# Reading a Nanobody Interface, Mutation by Mutation

The target is a DUF6922 domain-containing protein from unclassified Candidatus Rokubacteria.

Target sequence: MTPACYHALSVSLPATLHPLFWDCQPEDLDPEAHAPFILERVLEYGTLAGARWALGTYGPDRVAVFLRTRGTRTLSRKTLAFWTLLLGLEDEACFEKSSLDHSRRFWNY

Starting nanobody, numbered sequentially along the chain: QVQLVESGGGLVQAGGSLRLSCAASGFTVSKADMYWYRQAPGKEREWVAAIFKFGSDTEYADSVKGRFTISRDNAKNTVYLQMNSLKPEDTAVYYCYVWLGNKYWGQGTQVTVSA

Modelled complex:
């Protein structure tokens, strides 16, 4: 039995990422239960090391699901563009809609 | 050895329903994030639905939300995709997929929705 998959998915939030969670007790965060919240903070505000941790912990496909759903609503445009390029998702329709949403904002000047 | 076998595809009229199954072996589905993808002729493979490990949290592509439901049966080590209100644009080969440090794909099952 190779338990490495289970441990990677159950790993607690590394202390180096705790400063990203200024509004809660980071030691109470569960990477499984709080995945969308953790991903939002780490992808938007984290360093390259945080990005590597997120990819290692959740895998590229779960990060991609986050980007396609909550990420389109909550990440800054620069962060979303960076991550969609990194994961090869830039041509997907949901990210084209984000571009259209940006264009609509200009008619509210 | 990790293996995913899809079944349940077929020909159905628009507005109809199908349930796809993905029988998994070599790992426990409740301990993995499981995904459905589809590929229409001449198009890139696209994500359809996900069900996350341990619980029953799910996510769907906007194009299928409200019509498709992903679920799993841990006793049968099987993931399902219930597809309702089918449209011709849902015509594709549907693939089951898992990430376990490597990418593992099933061989796919054809779904054809006639007008």
């Amino acid at each position: 039995m190779t338990p490495a998959c289970y441990h990677a998915l159950s790993v607690s939030l590394p202390a180096t990422l705790h400063p990203l969670f200024w509004d809660c007790q980071p030691e109470d965060l569960d990477p499984e239960a709080h995945a969308p919240f953790i991903l939002e903070r780490v992808l938007e505000y984290g360093t390259l090391a945080g990005a590597r941790w997120a990819l290692g912990t959740y895998g590229p496909d779960r990060v991609a699901v986050f980007l396609r759903t909550r990420g389109t609503r909550t990440l800054s445009r620069k962060t979303l563009a960076f991550w969609t390029l990194l994961l090869g998702l830039e041509d997907e329709a949901c990210f084209e809609k984000s571009s259209l949403d940006h264009s609509r904002r200009f008619w509210n000047y | 050895q990790v293996q995913l076998v899809e079944s349940g595809g077929g020909l159905v009229q628009a507005g109809g329903s199908l349930r796809l199954s993905c029988a998994a072996s070599g790992f426990t589905v409740s301990k993995a994030d499981m995904y459905w993808y589809r590929q229409a002729p001449g198009k890139e493979r696209e994500w359809v639905a996900a069900i996350f490990k341990f619980g029953s949290d799910t996510e769907y592509a906007d194009s299928v939300k409200g019509r498709f439901t992903i679920s799993r049966d841990n006793a049968k080590n099987t993931v399902y995709l219930q597809m309702n209100s089918l449209k011709p644009e849902d015509t594709a080969v549907y693939y089951c997929y898992v990430w376990l440090g490597n990418k593992y794909w099933g061989q796919g099952t054809q779904v054809t929705v006639s007008a």

Every structure and every binding effect described here is computed; none has been measured.

## CDR1: position 35

The first mutant carries Y35Q + K53F, made on the starting design, which serves as the first template. After Y35Q + K53F, the binder is predicted to hold on to the target far more loosely than the template does, so the template stays. In the template, the binder's Y35 packs against D61 and V65 on a target helix, and its side chain hydrogen-bonds to the backbone of R62. K53, in CDR2, only grazes the target's E32. The mutant has no reliable predicted pose, so its new contacts cannot be read. Glutamine gives up an aromatic ring and phenylalanine gives up a positive charge near an acidic residue; either loss may matter, and this pair cannot separate them.

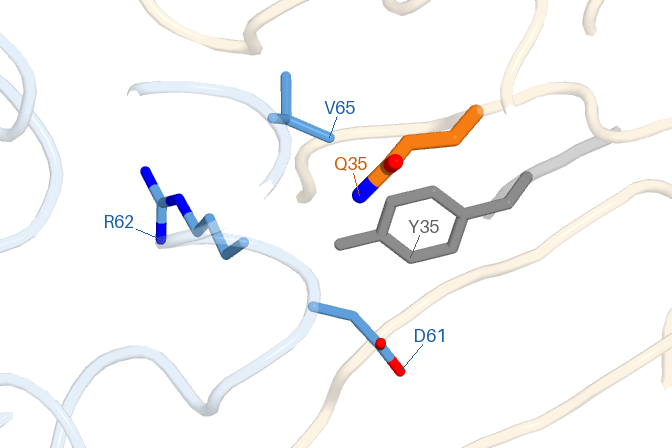
Close-up of Y35Q beside target residues D61, R62 and V65, with the old side chain gray, the new one orange and the target's residues blue. The close-ups each come from a single predicted structure, whose polar contacts are dashed; the text goes by what most predictions agree on, which may be fewer bonds.

The next mutant carries Y35W alone. Owing to Y35W, the complex is predicted to weaken greatly, and the template is unchanged. The residue being replaced is the same tyrosine, with its packing on D61 and V65 and its hydrogen bond to the R62 backbone. No dependable pose emerges for W35. Tryptophan is still aromatic, so aromaticity alone does not seem to be enough; its greater bulk and the missing hydroxyl are plausible reasons.

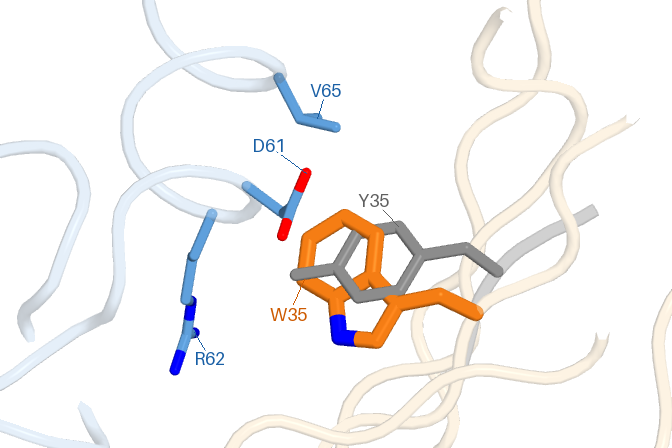
Close-up of Y35W beside target residues D61, R62 and V65.

Y35G takes the same position to the other extreme of size. With Y35G, this binder is predicted to grip the target much worse, and the template carries on as before. Glycine has no side chain with which to cover D61 and V65 or to reach the R62 backbone. The model again gives no trustworthy pose, but the loss of both kinds of contact is a reasonable inference for the result.

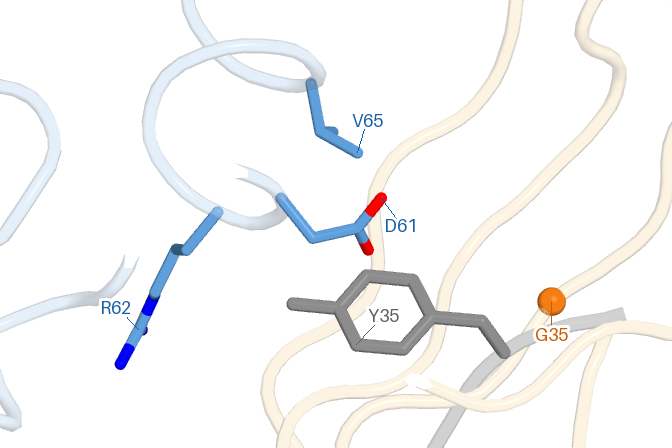
Close-up of Y35G beside target residues D61, R62 and V65.

## CDR2: positions 52 and 54

Attention moves to CDR2 with F52G. The binding outlook for F52G is likely strongly negative, and the mutant is set aside. In the template, the binder's F52 packs on the target's R62 and V65, the same stretch of helix that Y35 uses. With glycine there, the pose is no longer predicted with confidence. The likely reason is simple: a large hydrophobic surface has been removed and nothing replaces it.

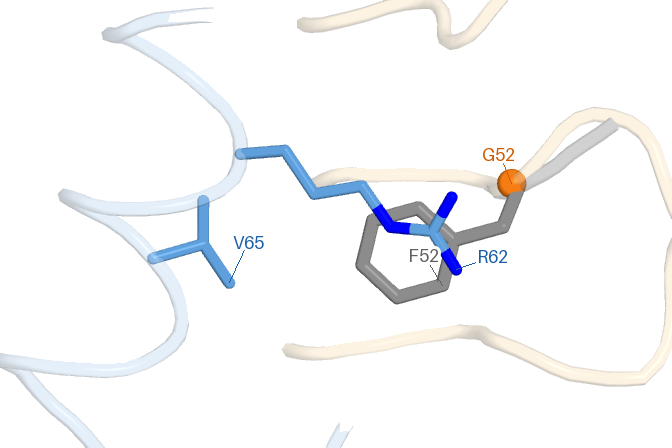
Close-up of F52G beside target residues R62 and V65.

F52V is a milder change, since valine is still hydrophobic. After F52V, the binder is nonetheless predicted to hold on to the target far more loosely than the template does, and the template stays. F52's packing on R62 and V65 is again what is at stake, and again the mutant yields no pose that can be trusted. Valine is much smaller than phenylalanine and has no ring, so hydrophobic character without that size may be too little here.

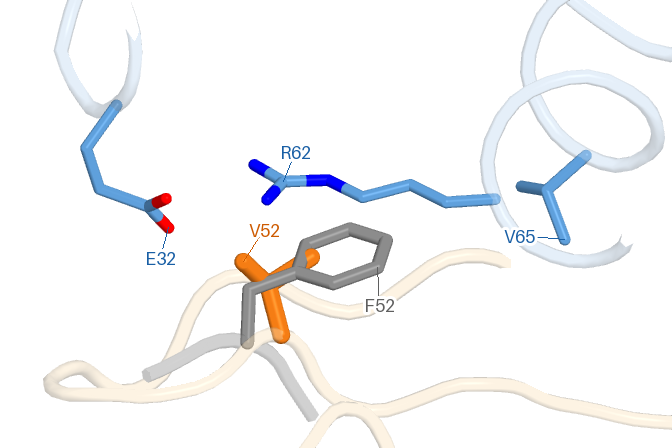
Close-up of F52V beside target residues E32, R62 and V65.

Two residues along, F54G removes another phenylalanine. Owing to F54G, the complex is predicted to strengthen, and this mutant becomes the new template. F54 packs on E32, in a loop of the target; G54 makes no lasting contact. In exchange, the binder's K53 now packs on E32, and W99 in CDR3 packs on the target's G59. A plausible reading is that a positively charged lysine suits acidic E32 better than a greasy ring does.

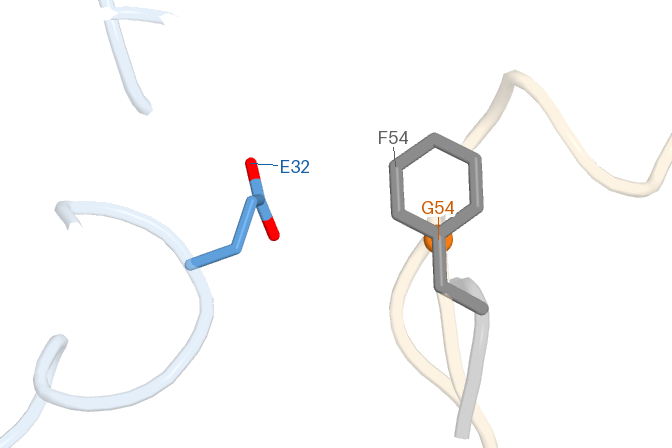
Close-up of F54G beside target residue E32.

## CDR1: positions 31 and 35

K31R is made on the F54G template. With K31R, this binder is predicted to grip the target about the same, so the template is kept without it. Neither K31 nor R31 has a stable contact with the target. Lysine and arginine also carry the same positive charge, so a small effect is unsurprising.

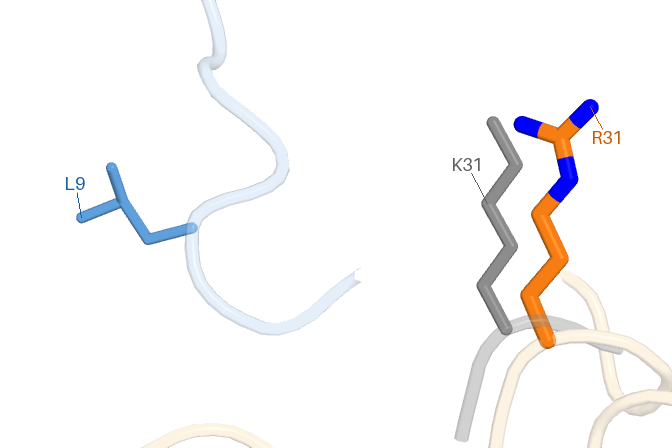
Close-up of K31R beside target residue L9.

Y35L returns to the CDR1 tyrosine, this time with a hydrophobic replacement. The binding outlook for Y35L is likely negative, a plain loss though not a drastic one, and the template holds. Here the pose can be read: L35 only brushes D61 and V65, and the hydrogen bond to the R62 backbone is gone. The binder's A50 picks up packing on V65, which evidently does not make up the difference. Leucine can offer hydrophobic contact but has no polar group to make the lost bond, which probably explains part of the cost.

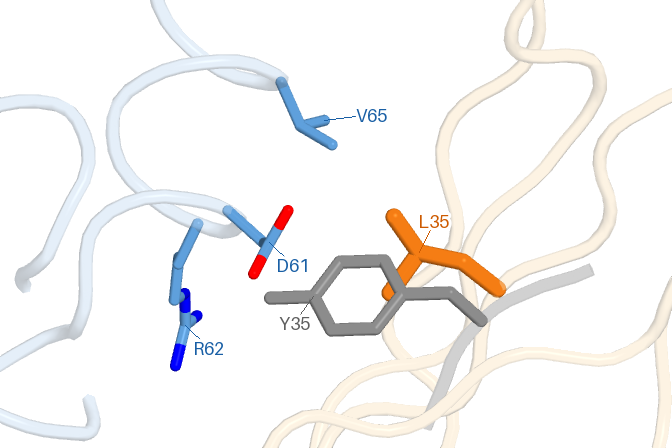
Close-up of Y35L beside target residues D61, R62 and V65.

## CDR1 and CDR2 together: positions 33, 52, 57 and 59

The next mutant joins D33W + E59L. After D33W + E59L, the binder is predicted to hold on to the target far more loosely than the template does, and neither mutation is carried forward. In the template, D33 forms a salt bridge with the target's R62, while E59 packs on V65 and T69. The mutant's pose is too uncertain to show what replaces them. Losing the negative charge opposite R62 is a likely contributor, but the pairing leaves the share of each mutation open.

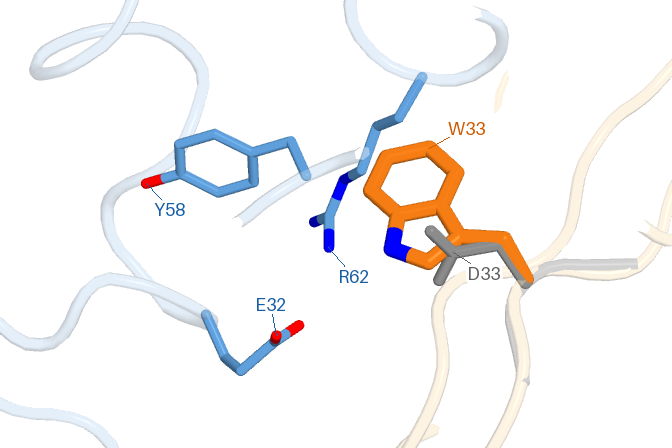
Close-up of D33W laid onto the earlier design's pose, beside target residues E32, Y58 and R62.

D33P + E59G changes the same two positions. Owing to D33P + E59G, the complex is predicted to weaken greatly, and the template remains in place. The contacts at risk are the same: the salt bridge from D33 to R62, and E59's packing on V65 and T69. Once more no firm pose is available. Proline, like tryptophan, cannot supply a negative charge, which fits the inference above, though E59G may also contribute.

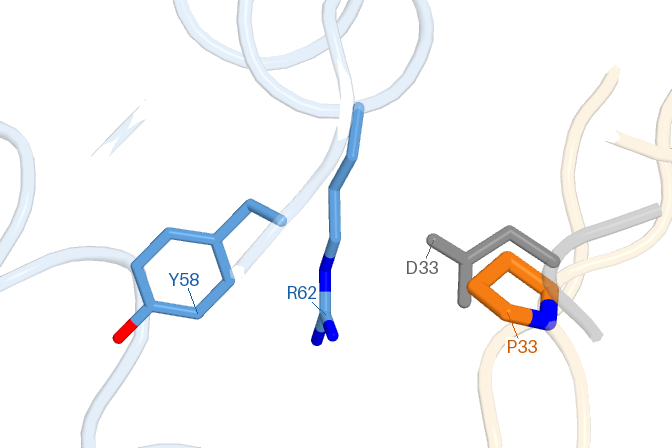
Close-up of D33P beside target residues Y58 and R62.

D57S alters a CDR2 residue that has no steady contact in the template. With D57S, this binder is predicted to grip the target better, and the mutant becomes the new template, now carrying F54G + D57S. S57 lightly touches R62, while W99 loses its packing on G59. These small changes do not really explain the gain. Removing a negative charge near an arginine would not obviously help, so the cause is best left open.

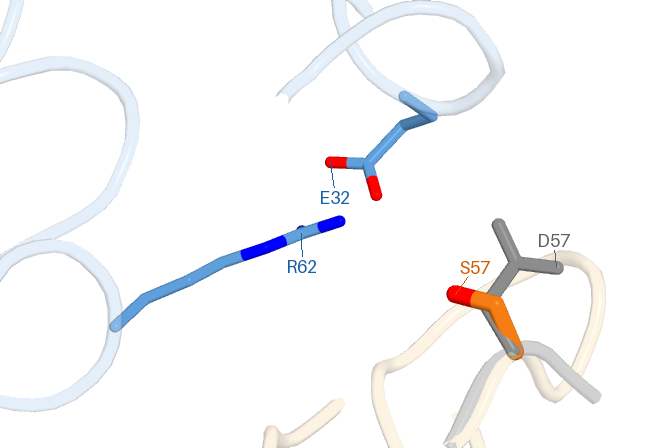
Close-up of D57S beside target residues E32 and R62.

D33E + F52W makes two conservative-looking swaps: acid for acid, and aromatic for aromatic. The binding outlook for D33E + F52W is likely strongly negative, and the template stays. In this template, D33 only lightly touches Y58 and R62. E33 packs on R62 and forms a salt bridge with it, and W52 still packs on R62 and V65. K53 also moves out of the reach of R62, whose like charge it had been near. On paper the contacts look sound, so they do not explain the loss; the binder's overall pose shifts, and the cost may lie there.

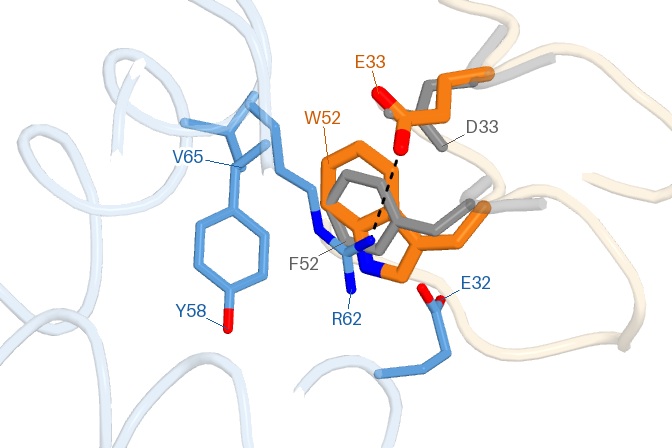
Close-up of F52W and D33E beside target residues E32, Y58, R62 and V65.

D33G tests position 33 by itself. After D33G, the binder is predicted to hold on to the target far more loosely than the template does, so D33 is retained. The light contacts with Y58 and R62 disappear, and G33 makes no steady contact of its own. K53 again ends up away from R62, which relieves a like-charge approach but does not rescue the mutant. A nearby negative charge probably helps to balance R62 even when the contact looks slight.

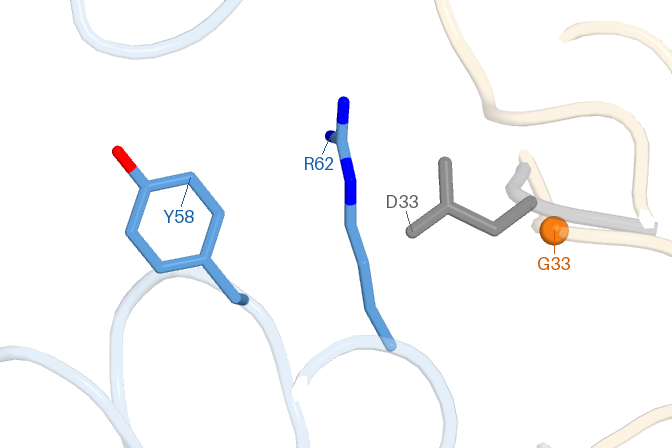
Close-up of D33G beside target residues Y58 and R62.

## CDR1 and CDR3: positions 31, 33, 35, 97 and 100

K31R + L100Q pairs a CDR1 mutation with one in CDR3. Owing to K31R + L100Q, the complex is predicted to strengthen, and both mutations enter the template. None of the four residues involved, old or new, has a steady contact with the target, so the interface does not explain the gain. K31R alone was about neutral on an earlier template, which hints that L100Q matters more, but L100Q has not been tried alone.

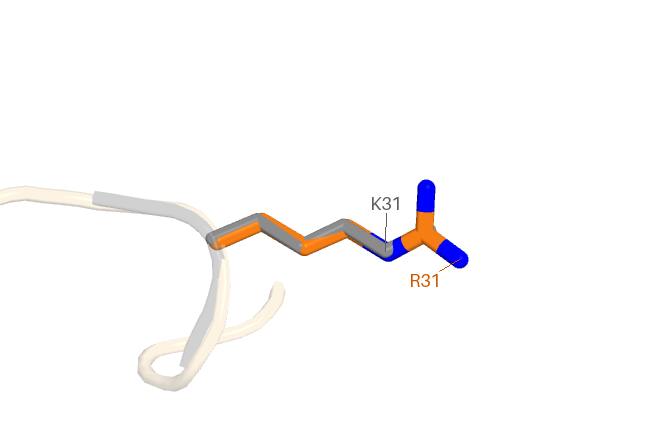
Close-up of K31R, with no target residue near enough to be drawn.

Y35Q now appears without K53F. With Y35Q, this binder is predicted to grip the target much worse, and the template is unchanged. Q35 merely skims D61 and V65, and the hydrogen bond to the R62 backbone is lost. A50 gains packing on V65 and E59 gains packing on T69, yet the prediction remains poor. Glutamine is polar but has no aromatic ring, so polarity alone seems a weak substitute for tyrosine.

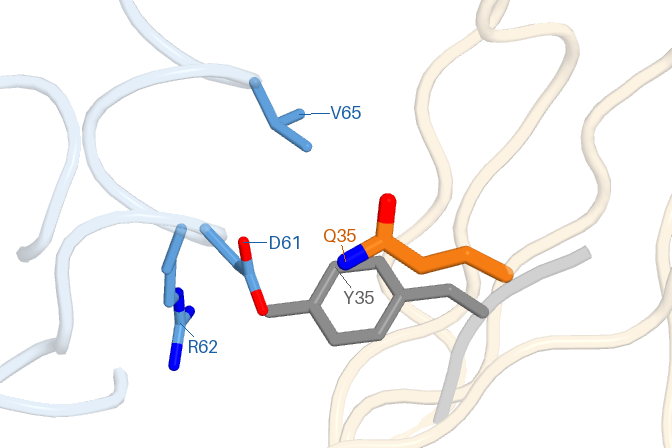
Close-up of Y35Q beside target residues D61, R62 and V65.

Y97L changes a CDR3 tyrosine that both packs on D61 and hydrogen-bonds to it. The binding outlook for Y97L is likely negative, and the template keeps its tyrosine. L97 still packs on D61 but cannot form the hydrogen bond. The pose shifts, and others take up new contacts: D33 forms a salt bridge with R62, Y35 packs on R62, and Y37 hydrogen-bonds to D61. These gains do not offset the loss, perhaps because leucine is a poor partner for an acidic residue.

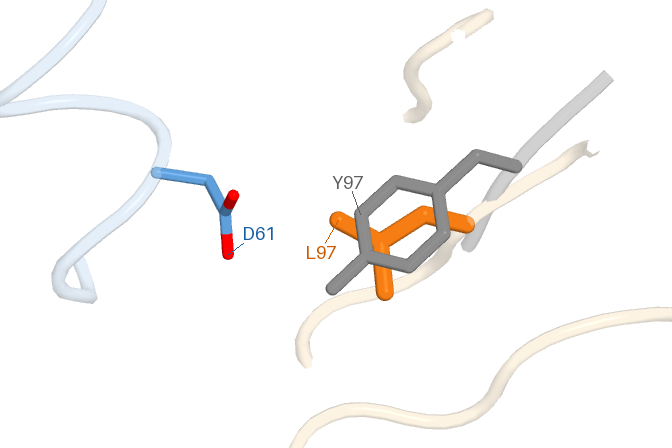
Close-up of Y97L beside target residue D61.

D33M puts a flexible, uncharged side chain at position 33. After D33M, the binder is predicted to hold on to the target far more loosely than the template does, and the template stands. D33's light contacts with Y58 and R62 are the ones at stake, and no solid pose shows what M33 does instead. Methionine lacks the negative charge that could favor R62, in keeping with the result for glycine.

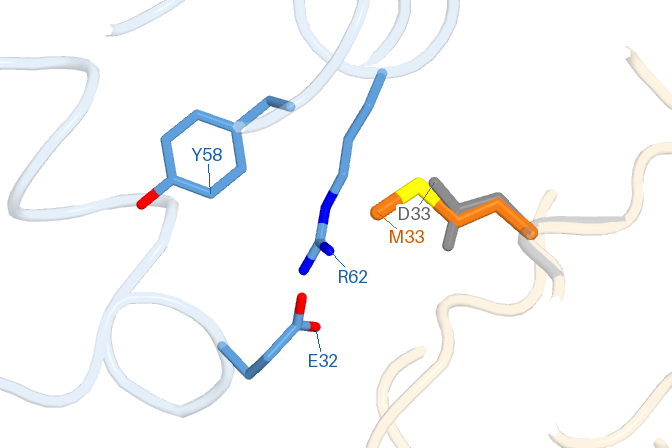
Close-up of D33M laid onto the earlier design's pose, beside target residues E32, Y58 and R62.

## The final interface

The best design overall carries F54G + D57S + K31R + L100Q, and it is predicted to bind far better than the starting nanobody.

Final sequence: QVQLVESGGGLVQAGGSLRLSCAASGFTVSRADMYWYRQAPGKEREWVAAIFKGGSSTEYADSVKGRFTISRDNAKNTVYLQMNSLKPEDTAVYYCYVWQGNKYWGQGTQVTVSA

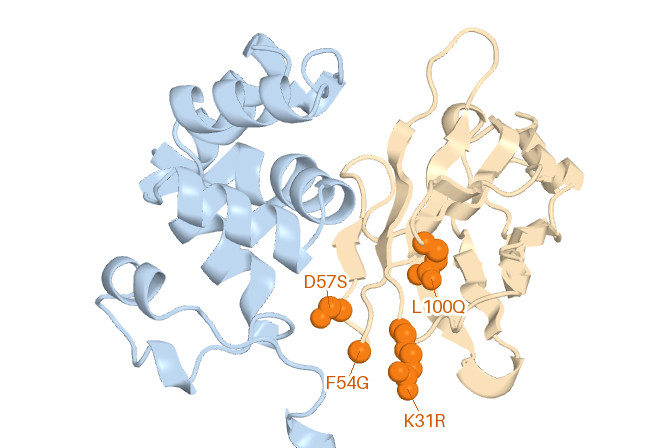
The whole final complex, with the target pale blue, the binder pale orange, and the side chains that differ from the start shown as orange spheres.

## What this target wants from a binder

The predictions favor a binder that covers the helix face around D61, R62 and V65 with aromatic side chains, and places charges to match its neighbors. Position 35 wants tyrosine: tryptophan, glycine, leucine and glutamine all lose, so ring, size and hydroxyl appear to work together. Position 52 wants phenylalanine for R62 and V65; glycine and valine fail, while tryptophan fails only in company with D33E. Position 97 favors a tyrosine that can both pack on and hydrogen-bond to D61.

Position 33 favors aspartate near R62. Glycine and methionine lose on their own; tryptophan, proline and glutamate lose alongside other mutations, so those cases are less certain. Charge is not the whole story, since glutamate keeps it. E59 packs on V65 in the final model and is worth keeping, though its replacements were tried only together with changes at D33. W47, in the framework, packs on V65, R68 and T69 and is untested.

Near E32, the predictions favor lysine at position 53, which forms a salt bridge there in the final model, with glycine rather than phenylalanine at position 54. K53F was tried only with Y35Q, so the case for lysine rests mainly on its contacts. Serine at 57 and the pair R31 and Q100 are also favored, for reasons the contacts do not reveal. What to avoid is trimming the central aromatics, removing the acid at 33, or trusting a tidy list of contacts when the whole pose has moved.